Nanobody design against the ribosomal processing cysteine protease Prp

Target, Prp from Dialister micraerophilus: MIIVKLSYGKESLFCDKFSVSGHADAYSDSLGYDIVCASVSAIVLTTALGLRDVLKINGQFDSDIGILKVDLNKKSTKESEIIIQTMLEGLREISRQYPGRIKLIESRG

Starting nanobody, numbered sequentially along the chain: DVQLVESGGGVVQPGGSLRLSCVASGYTFRFAYMGWYRQAPGKEREKVAHISSGGRTNYADSAKGRFTISRDESKNTVYLQMNSLRPEDTAAYYCRAAGFLGPLDYWGQGTLVTVSS

Folding the sequences together gives this model.
Amino acid sequence: MIIVKLSYGKESLFCDKFSVSGHADAYSDSLGYDIVCASVSAIVLTTALGLRDVLKINGQFDSDIGILKVDLNKKSTKESEIIIQTMLEGLREISRQYPGRIKLIESRG
Amino acid sequence: DVQLVESGGGVVQPGGSLRLSCVASGYTFRFAYMGWYRQAPGKEREKVAHISSGGRTNYADSAKGRFTISRDESKNTVYLQMNSLRPEDTAAYYCRAAGFLGPLDYWGQGTLVTVSS
């Protein structure tokens, strides 16, 4: 299962941090790879590029085995929230098409 | 064409040191983690160390305290500094670059390290 965790500051309308971790366990013999993991990876990496390289937010962006972490270092903006909410819409669509593969968890505080 | 090219292997006496380099070409891995793996004759390939895109490191127990992984993003290169080498470290050493969920997963051709007296 892929776990998406989003963290909001106590008094902020904007996401400050998110992480994407785990595995979808949806390997396709006909494609030779995990179609859900590939789809999630494309959406999440595009989001990270938008935040770091388009909006140029000076945060921490770290990709490692089975996890990507984004920390906007309390520099989130309306624009960064639009990019993150767009990511979430894409991930929700994948989750509808592949039930039980993605879990979204939000926290405040 | 994406390529990972290892260098710096060779023959060294026990207690000696070597520095391996892996240069990536044909693509810049902005959000890839990179690592070193090794395979001794008749054994399975095993992780030695890896480094996240943000610079966090992780080592196999056999490498801790002796080996140091680092990366230089300006040169698109990852290094493995190997100190206090032992005969058990004799293996082919492979560089890897991978995305956090795939499908990005690239391997080098390997460089041979032989530790013998």

All structures and binding effects here are model predictions, and experiments might show something different.

1. Q: What happens on changing the binder's Ser53 to Asn, Phe100 to Leu and Leu101 to Ile? Ser53 hydrogen-bonds to target Ser63, Phe100 nestles among target Val20, Ser41, Val44, Leu45, Ile67 and Leu68, and Leu101 touches target Cys37 and Val40. A: Predicted affinity decreases sharply, and the starting design remains the current lead. No reliable pose emerges. Leucine may underfill the hydrophobic pocket around Phe100, though any of the replacements could be responsible.

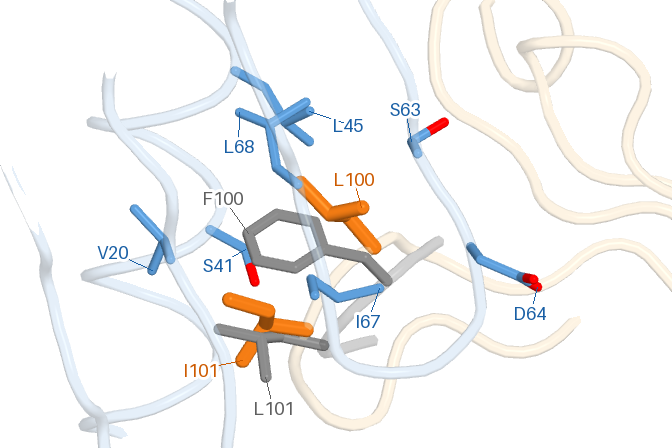
Phe100 to Leu and Leu101 to Ile near target Val20, Leu45 and Leu68, with old side chains gray, new ones orange and target residues blue. Throughout, dashed lines are the polar contacts of just the one model drawn; the text counts only contacts that most of the models share.

2. Q: How does the binder fare with Thr28 to Ile, Phe31 to Leu and Tyr33 to Ile? Thr28 has no steady contact, Phe31 touches target Leu45, Ala48, Leu49, Arg52 and Phe61, and Tyr33 lies against target Asp64 and Ile65. A: It scores above the starting design and becomes the current lead. Ile28 stays off the target, Leu31 keeps Leu45, Leu49 and a backbone hydrogen bond to target Ser63, and Ile33 adds contact with that serine. Binder Gly102 loses its hydrogen bond to target Ser41. Smaller aliphatic side chains may fit this surface more comfortably.

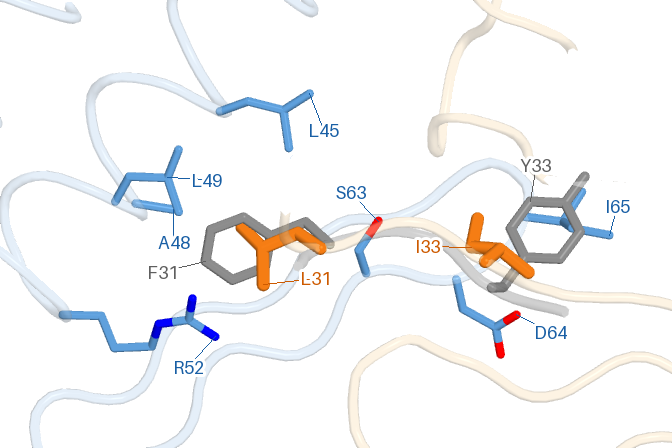
Phe31 to Leu and Tyr33 to Ile, with target Leu45, Leu49, Ser63, Asp64 and Ile65.

3. Q: What follows from Ser53 to Pro, Phe100 to Leu and Leu101 to Tyr? These binder residues meet the target's Ser63 backbone, hydrophobic pocket and Cys37 region, respectively. A: The variant scores far below the current lead, and its placement is uncertain. Proline lacks the backbone NH used in strand pairing, and the other replacements may disturb the hydrophobic fit.

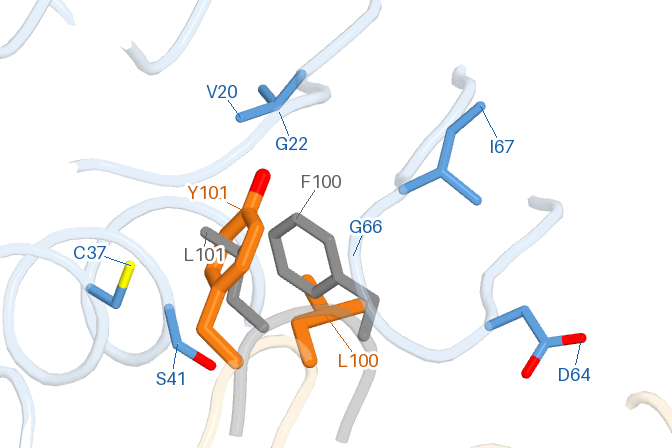
Phe100 to Leu and Leu101 to Tyr beside target Val20, Cys37 and Ser41.

4. Q: What about the binder replacements Arg30 to Gln, Leu31 to Glu and His50 to Phe? Arg30 forms a salt bridge with target Asp53, Leu31 rests on target Leu45 and Leu49, and His50 hydrogen-bonds to target Asp64. A: Predicted affinity decreases greatly, with no dependable pose. Giving up polar partners for the aspartates while putting charge beside the leucines is a plausible cause.

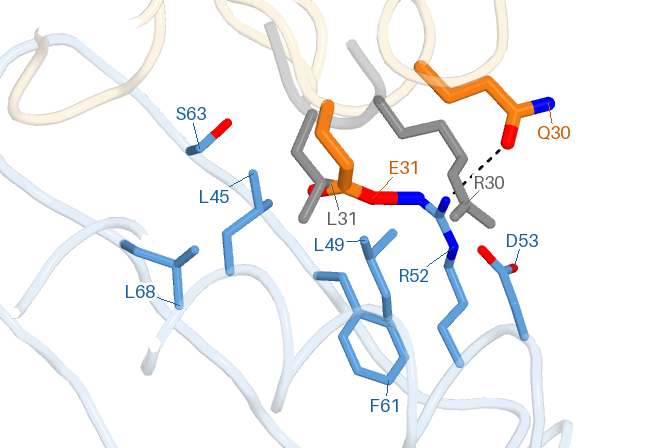
Leu31 to Glu and Arg30 to Gln near target Leu45, Leu49, Arg52 and Asp53.

5. Q: Suppose the binder changes Arg30 to Lys, Ile33 to Gly and Leu101 to Asp? Arg30 pairs with target Asp53, Ile33 covers target Ser63 through Ile65, and Leu101 meets target Cys37 and Val40. A: This scores far below the current lead, and the model cannot settle on a pose. Glycine probably leaves a gap, and aspartate would be costly to bury against a nonpolar patch.

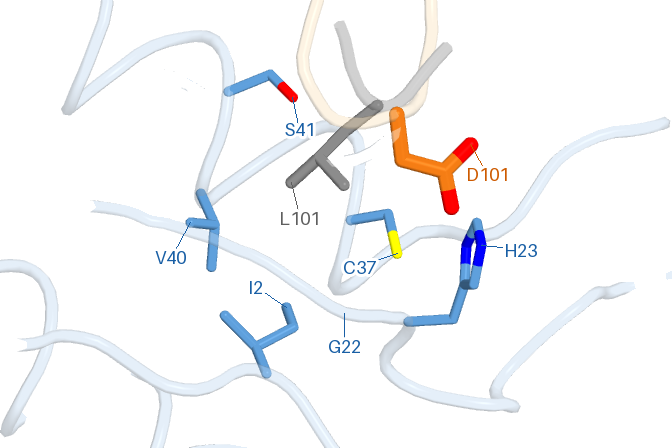
Leu101 to Asp among target Cys37, Val40 and Ser41.

6. Q: What is the effect of Gly54 to Tyr and Gly102 to Leu in the binder? The Gly54 backbone hydrogen-bonds to target Asp62, while Gly102 only grazes target Cys37, Ala38 and Ser41. A: A large decrease in predicted affinity follows, leaving no trustworthy contacts to inspect. One or both sites may lack room for a bulky side chain or depend on a flexible backbone.

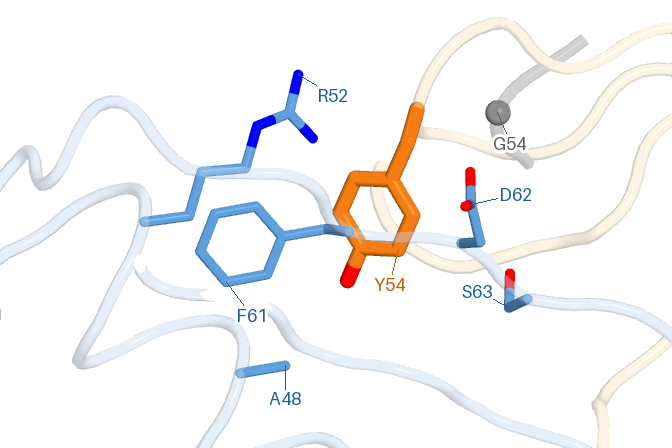
Gly54 to Tyr beside target Phe61, Asp62 and Ser63.

7. Q: How do Ser52 to Pro, Ser53 to Gly and Pro103 to Gly affect the binder? The serines hydrogen-bond to target Asp62 and Ser63, respectively, and Pro103 touches the target's Tyr33 and Ala38. A: The design scores far below the current lead and has no convincing pose. Losing the serine hydroxyls and altering backbone flexibility may undo the pairing with the target strand.

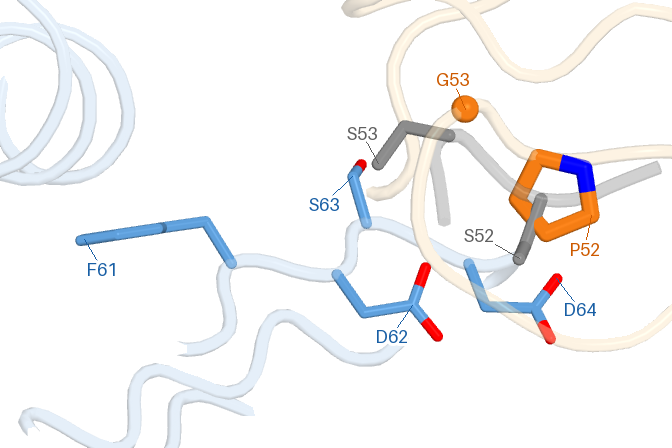
Ser53 to Gly and Ser52 to Pro, overlaid on the earlier design's pose, with target Phe61 through Asp64.

8. Q: What comes of the binder replacements Ile33 to Pro and Gly54 to Ser? Ile33 contacts target Ser63, Asp64 and Ile65, and Gly54 reaches target Asp62 through its backbone. A: Predicted affinity is essentially unchanged, so the current lead stays. Pro33 loses Ile65, while Ser54 adds a hydrogen bond and packing with Asp62. Elsewhere, binder Leu31 reaches target Ala48 and binder Glu73 forms a salt bridge with target Arg52. Gains and losses may cancel.

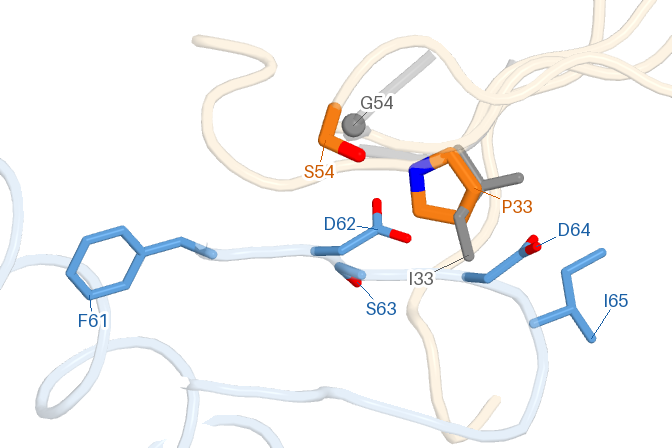
Ile33 to Pro and Gly54 to Ser along target Phe61 through Ile65.

9. Q: Where does the binder land with Gly54 to Tyr, Leu101 to Val and Gly102 to Leu? Gly54 bonds to target Asp62, Leu101 touches target Cys37 and Val40, and Gly102 skims the same helix. A: It scores far below the current lead, without a credible pose. The glycine replacements shared with step 6 are the natural suspects, so little can be learned about valine.

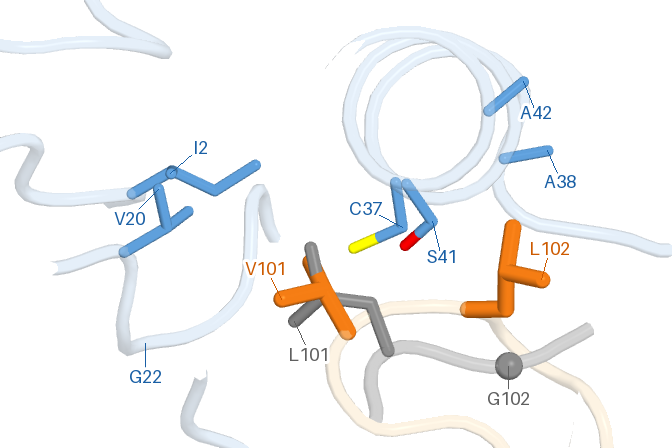
Leu101 to Val and Gly102 to Leu near target Cys37, Ala38 and Ser41.

10. Q: What if the binder takes Ile33 to Tyr, Gly54 to Ser and Pro103 to Leu? Ile33 lies along target Ser63 through Ile65, Gly54 bonds to target Asp62, and Pro103 meets target Tyr33 and Ala38. A: Predicted affinity decreases. The new tyrosine loses Ser63, Ser54 again adds a bond to Asp62, and Leu103 trades target Tyr33 for Cys37. Binder Phe29 also reaches target Leu45. Since Ser54 is tolerated in step 8, the other replacements seem likelier causes.

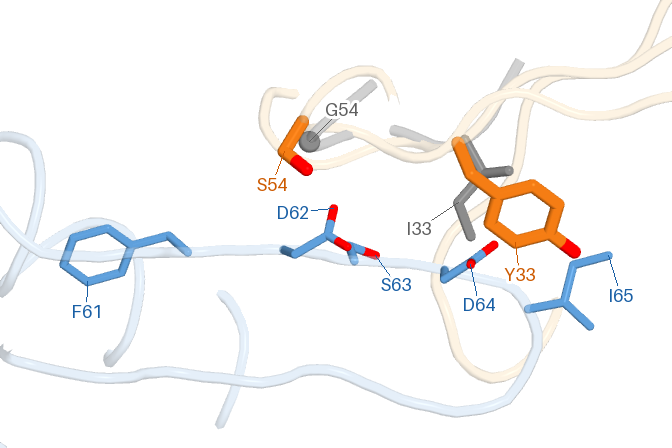
Ile33 to Tyr and Gly54 to Ser beside target Asp62, Ser63, Asp64 and Ile65.

11. Q: How does the binder respond to Leu31 to Phe, Phe100 to Trp and Pro103 to Trp? Leu31 touches target Leu45 and Leu49, Phe100 fills the pocket, and Pro103 contacts target Tyr33 and Ala38. A: It scores below the current lead. Phe31 regains its broad footprint, and both tryptophans hydrogen-bond to target Ser41, but Trp100 exchanges target Leu45 for Ser63 and Trp103 loses target Tyr33. The added contacts do not explain the decrease; the larger rings may introduce strain.

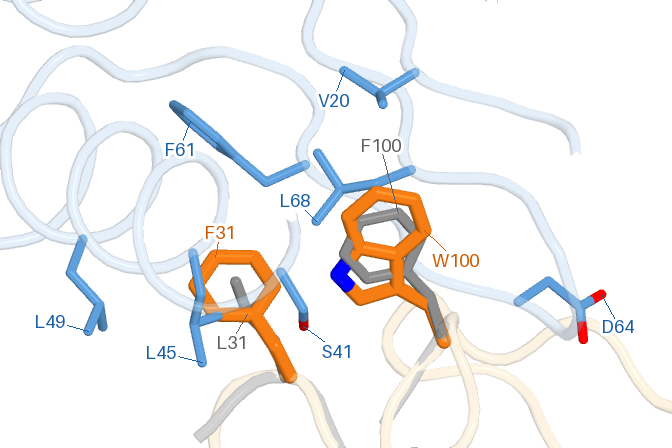
Phe100 to Trp and Leu31 to Phe among target Val20, Ser41, Leu45, Leu49 and Phe61.

12. Q: What do Ala32 to Tyr and Ile33 to Tyr do to the binder? Ala32 has no stable contact, while Ile33 touches target Ser63, Asp64 and Ile65. A: Predicted affinity decreases. Tyr32 finds no partner and binder Tyr33 again loses Ser63, although binder Leu31 gains target Ala48 and Arg52. Together with steps 2 and 10, this suggests that isoleucine suits position 33 better than tyrosine.

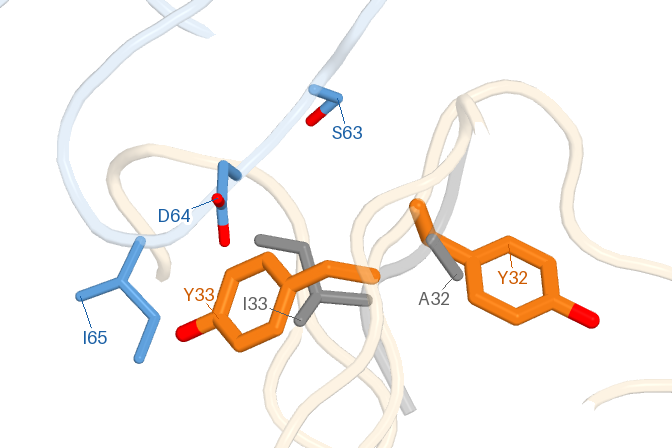
Ile33 to Tyr and Ala32 to Tyr, with target Ser63, Asp64 and Ile65.

13. Q: What happens with Ala98 to Val, Gly99 to Thr and Leu104 to Phe? None of these residues in the binder's CDR3 loop steadily touches the target. A: Predicted affinity increases, making this the current lead. Thr99 now rests against target Leu45, and the binder's Gly102 backbone recovers its bond to target Ser41. Val98 and Phe104 remain off the interface but may brace the loop, so the credit cannot be divided.

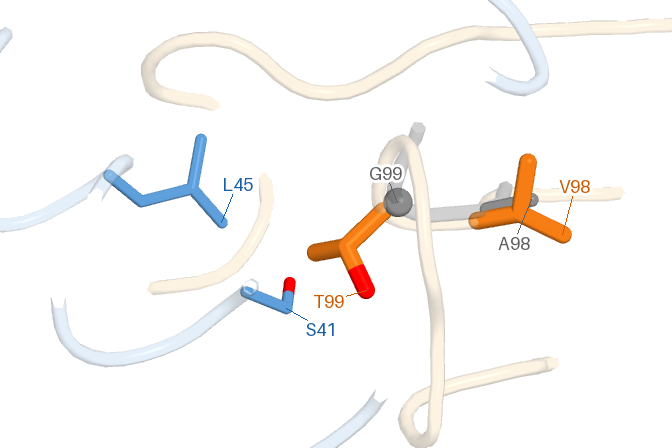
Gly99 to Thr and Ala98 to Val near target Ser41 and Leu45.

14. Q: How about Arg30 to Thr, Leu31 to Glu and Pro103 to Lys in the binder? Arg30 meets target Leu49 and Asp53, Leu31 target Leu45 and Leu49, and Pro103 target Tyr33 and Ala38. A: The variant scores below the current lead. Thr30 touches target Arg52, Glu31 forms a salt bridge with it, and Lys103 contacts target Cys37 and Ala38. These gains apparently fail to repay the lost Asp53 bridge and Leu49 packing. Binder Phe100 and Gly102 also lose their hold on target Ser41.

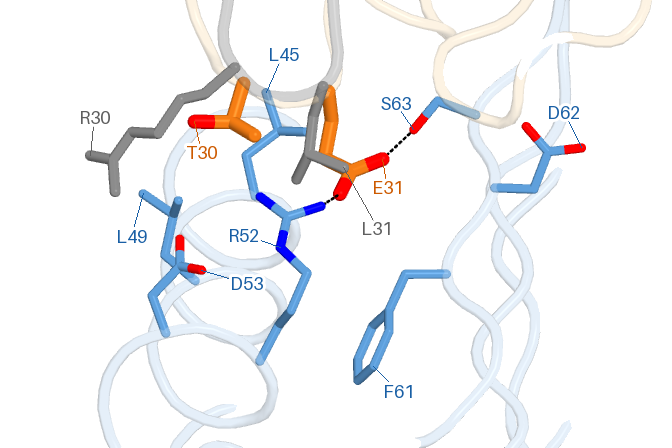
Leu31 to Glu and Arg30 to Thr beside target Leu45, Leu49, Arg52 and Asp53.

15. Q: What results from the binder replacements Val98 to Gly, Thr99 to Gly and Pro103 to His? Val98 has no regular partner on the target, Thr99 touches target Leu45, and Pro103 meets target Tyr33 and Ala38. A: Predicted affinity decreases. His103 hydrogen-bonds to target Ser41 and touches Leu45, and binder Leu31 gains target Phe61, but Gly99 loses its contact and binder Gly102 its Ser41 bond. The added glycines may leave the loop too mobile.

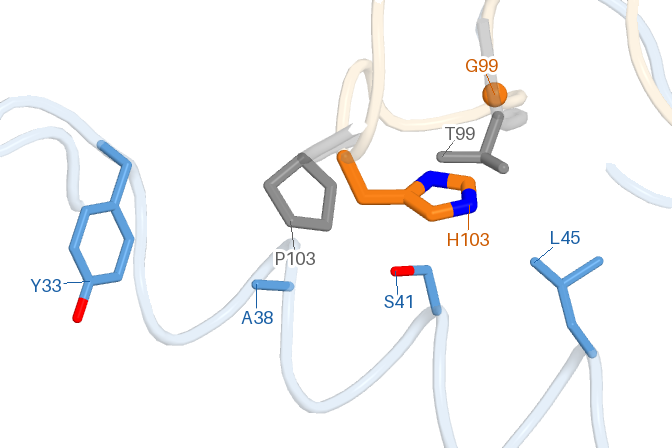
Pro103 to His and Thr99 to Gly, with target Tyr33, Ala38, Ser41 and Leu45.

16. Q: Suppose the binder changes Leu31 to His, Ser52 to His and Phe100 to Tyr? Leu31 sits on target Leu45 and Leu49, Ser52 bonds to target Asp62, and Phe100 occupies the pocket. A: It scores far below the current lead and cannot be placed reliably. Polar groups may be unwelcome at the hydrophobic sites, and histidine may be too large to reproduce serine's bond.

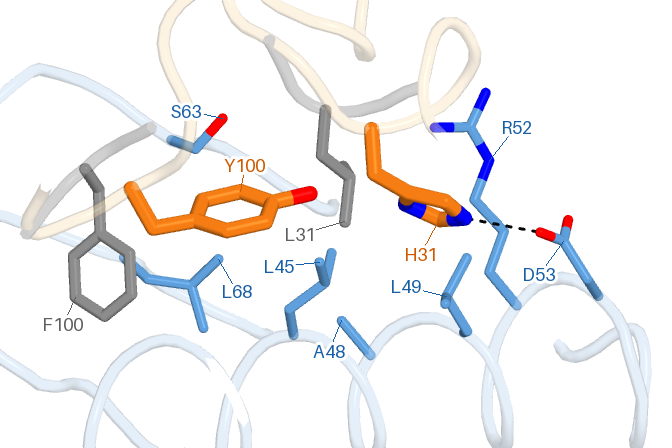
Phe100 to Tyr and Leu31 to His near target Leu45, Leu49 and Leu68.

17. Q: How does the binder fare with Arg30 to Lys and Gly102 to Glu? Arg30 touches target Leu49 and pairs with Asp53, while the Gly102 backbone bonds to target Ser41. A: Predicted affinity decreases. Lys30 preserves both interactions, whereas Glu102 gives up Ser41 for a hydrogen bond to the backbone of target Asp34. Glutamate seems the likelier cause, perhaps because it restricts the loop or brings like charges together.

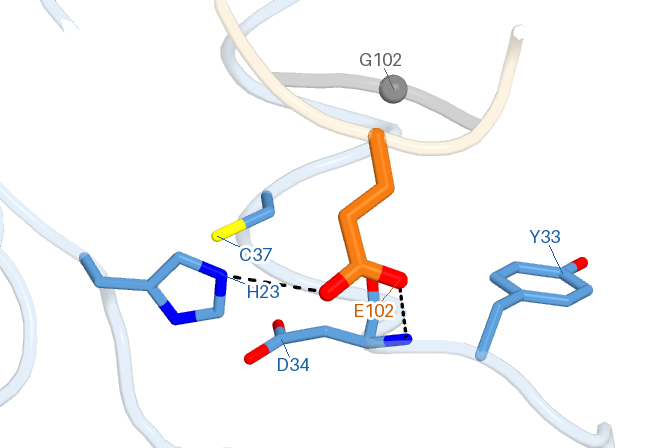
Gly102 to Glu beside target His23, Tyr33, Asp34 and Cys37.

18. Q: What follows from Phe29 to Leu and Ala32 to Tyr? Neither residue in the binder's CDR1 loop makes lasting contact with the target. A: The design scores above the current lead and takes its place. Neither new side chain steadily touches the target, though binder Leu31 gains target Ala48. Direct contacts explain little, and a shift in loop shape is possible. Tyr32 also appears in step 12, which further points to binder Tyr33 as the problem there.

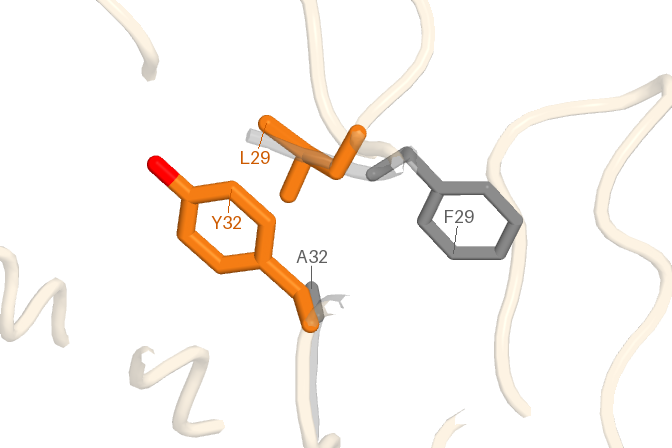
Phe29 to Leu and Ala32 to Tyr, with no target residue near enough to draw.

The best design overall comes from step 18, and its predicted affinity is far above that of the start. It carries Thr28 to Ile, Phe31 to Leu and Tyr33 to Ile from step 2; Ala98 to Val, Gly99 to Thr and Leu104 to Phe from step 13; and Phe29 to Leu and Ala32 to Tyr from step 18.

Final sequence: DVQLVESGGGVVQPGGSLRLSCVASGYILRLYIMGWYRQAPGKEREKVAHISSGGRTNYADSAKGRFTISRDESKNTVYLQMNSLRPEDTAAYYCRAVTFLGPFDYWGQGTLVTVSS

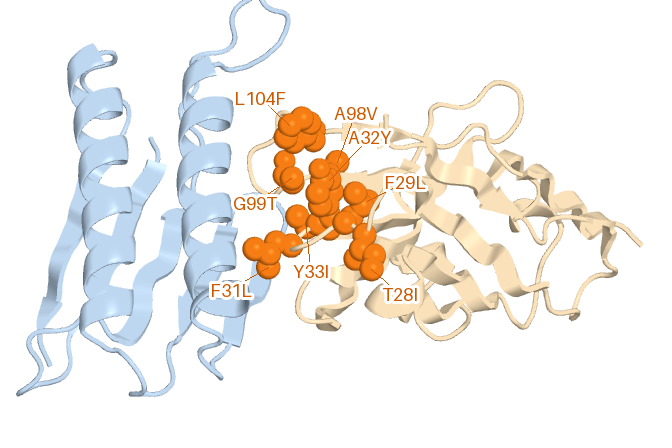
The whole final complex, with the target pale blue, the binder pale orange and side chains that differ from the start as orange spheres.

The predictions favor a binder that combines well-fitted hydrophobic side chains with a polar grip on the target's Asp62 to Asp64 strand. In CDR3, Phe100 fills the pocket lined by target Val20, Val44, Leu45, Ile67 and Leu68, and its backbone bonds to target Gly66. Around it, Thr99, Leu101, Gly102 and Pro103 follow the target helix from Cys37 to Leu45. In CDR1, the favored pattern is a positive residue at 30 for target Asp53, leucine at 31 for target Leu45 and Leu49, and a compact nonpolar residue at 33. In CDR2, His50, Ser52, Ser53, a small residue at 54 and Arg56 supply the hydrogen bonds and salt bridges to the strand. Positions just off the interface also deserve attention, since every predicted gain includes replacements there.

The predictions disfavor designs that replace binder Phe100 or Pro103, put negative charge at 31 or 101, add bulk at 54 or 102, return tyrosine to 33, or remove the serines at 52 and 53. Because the replacements come in groups, these preferences are inferences from recurring patterns, and added contacts alone do not ensure higher predicted affinity.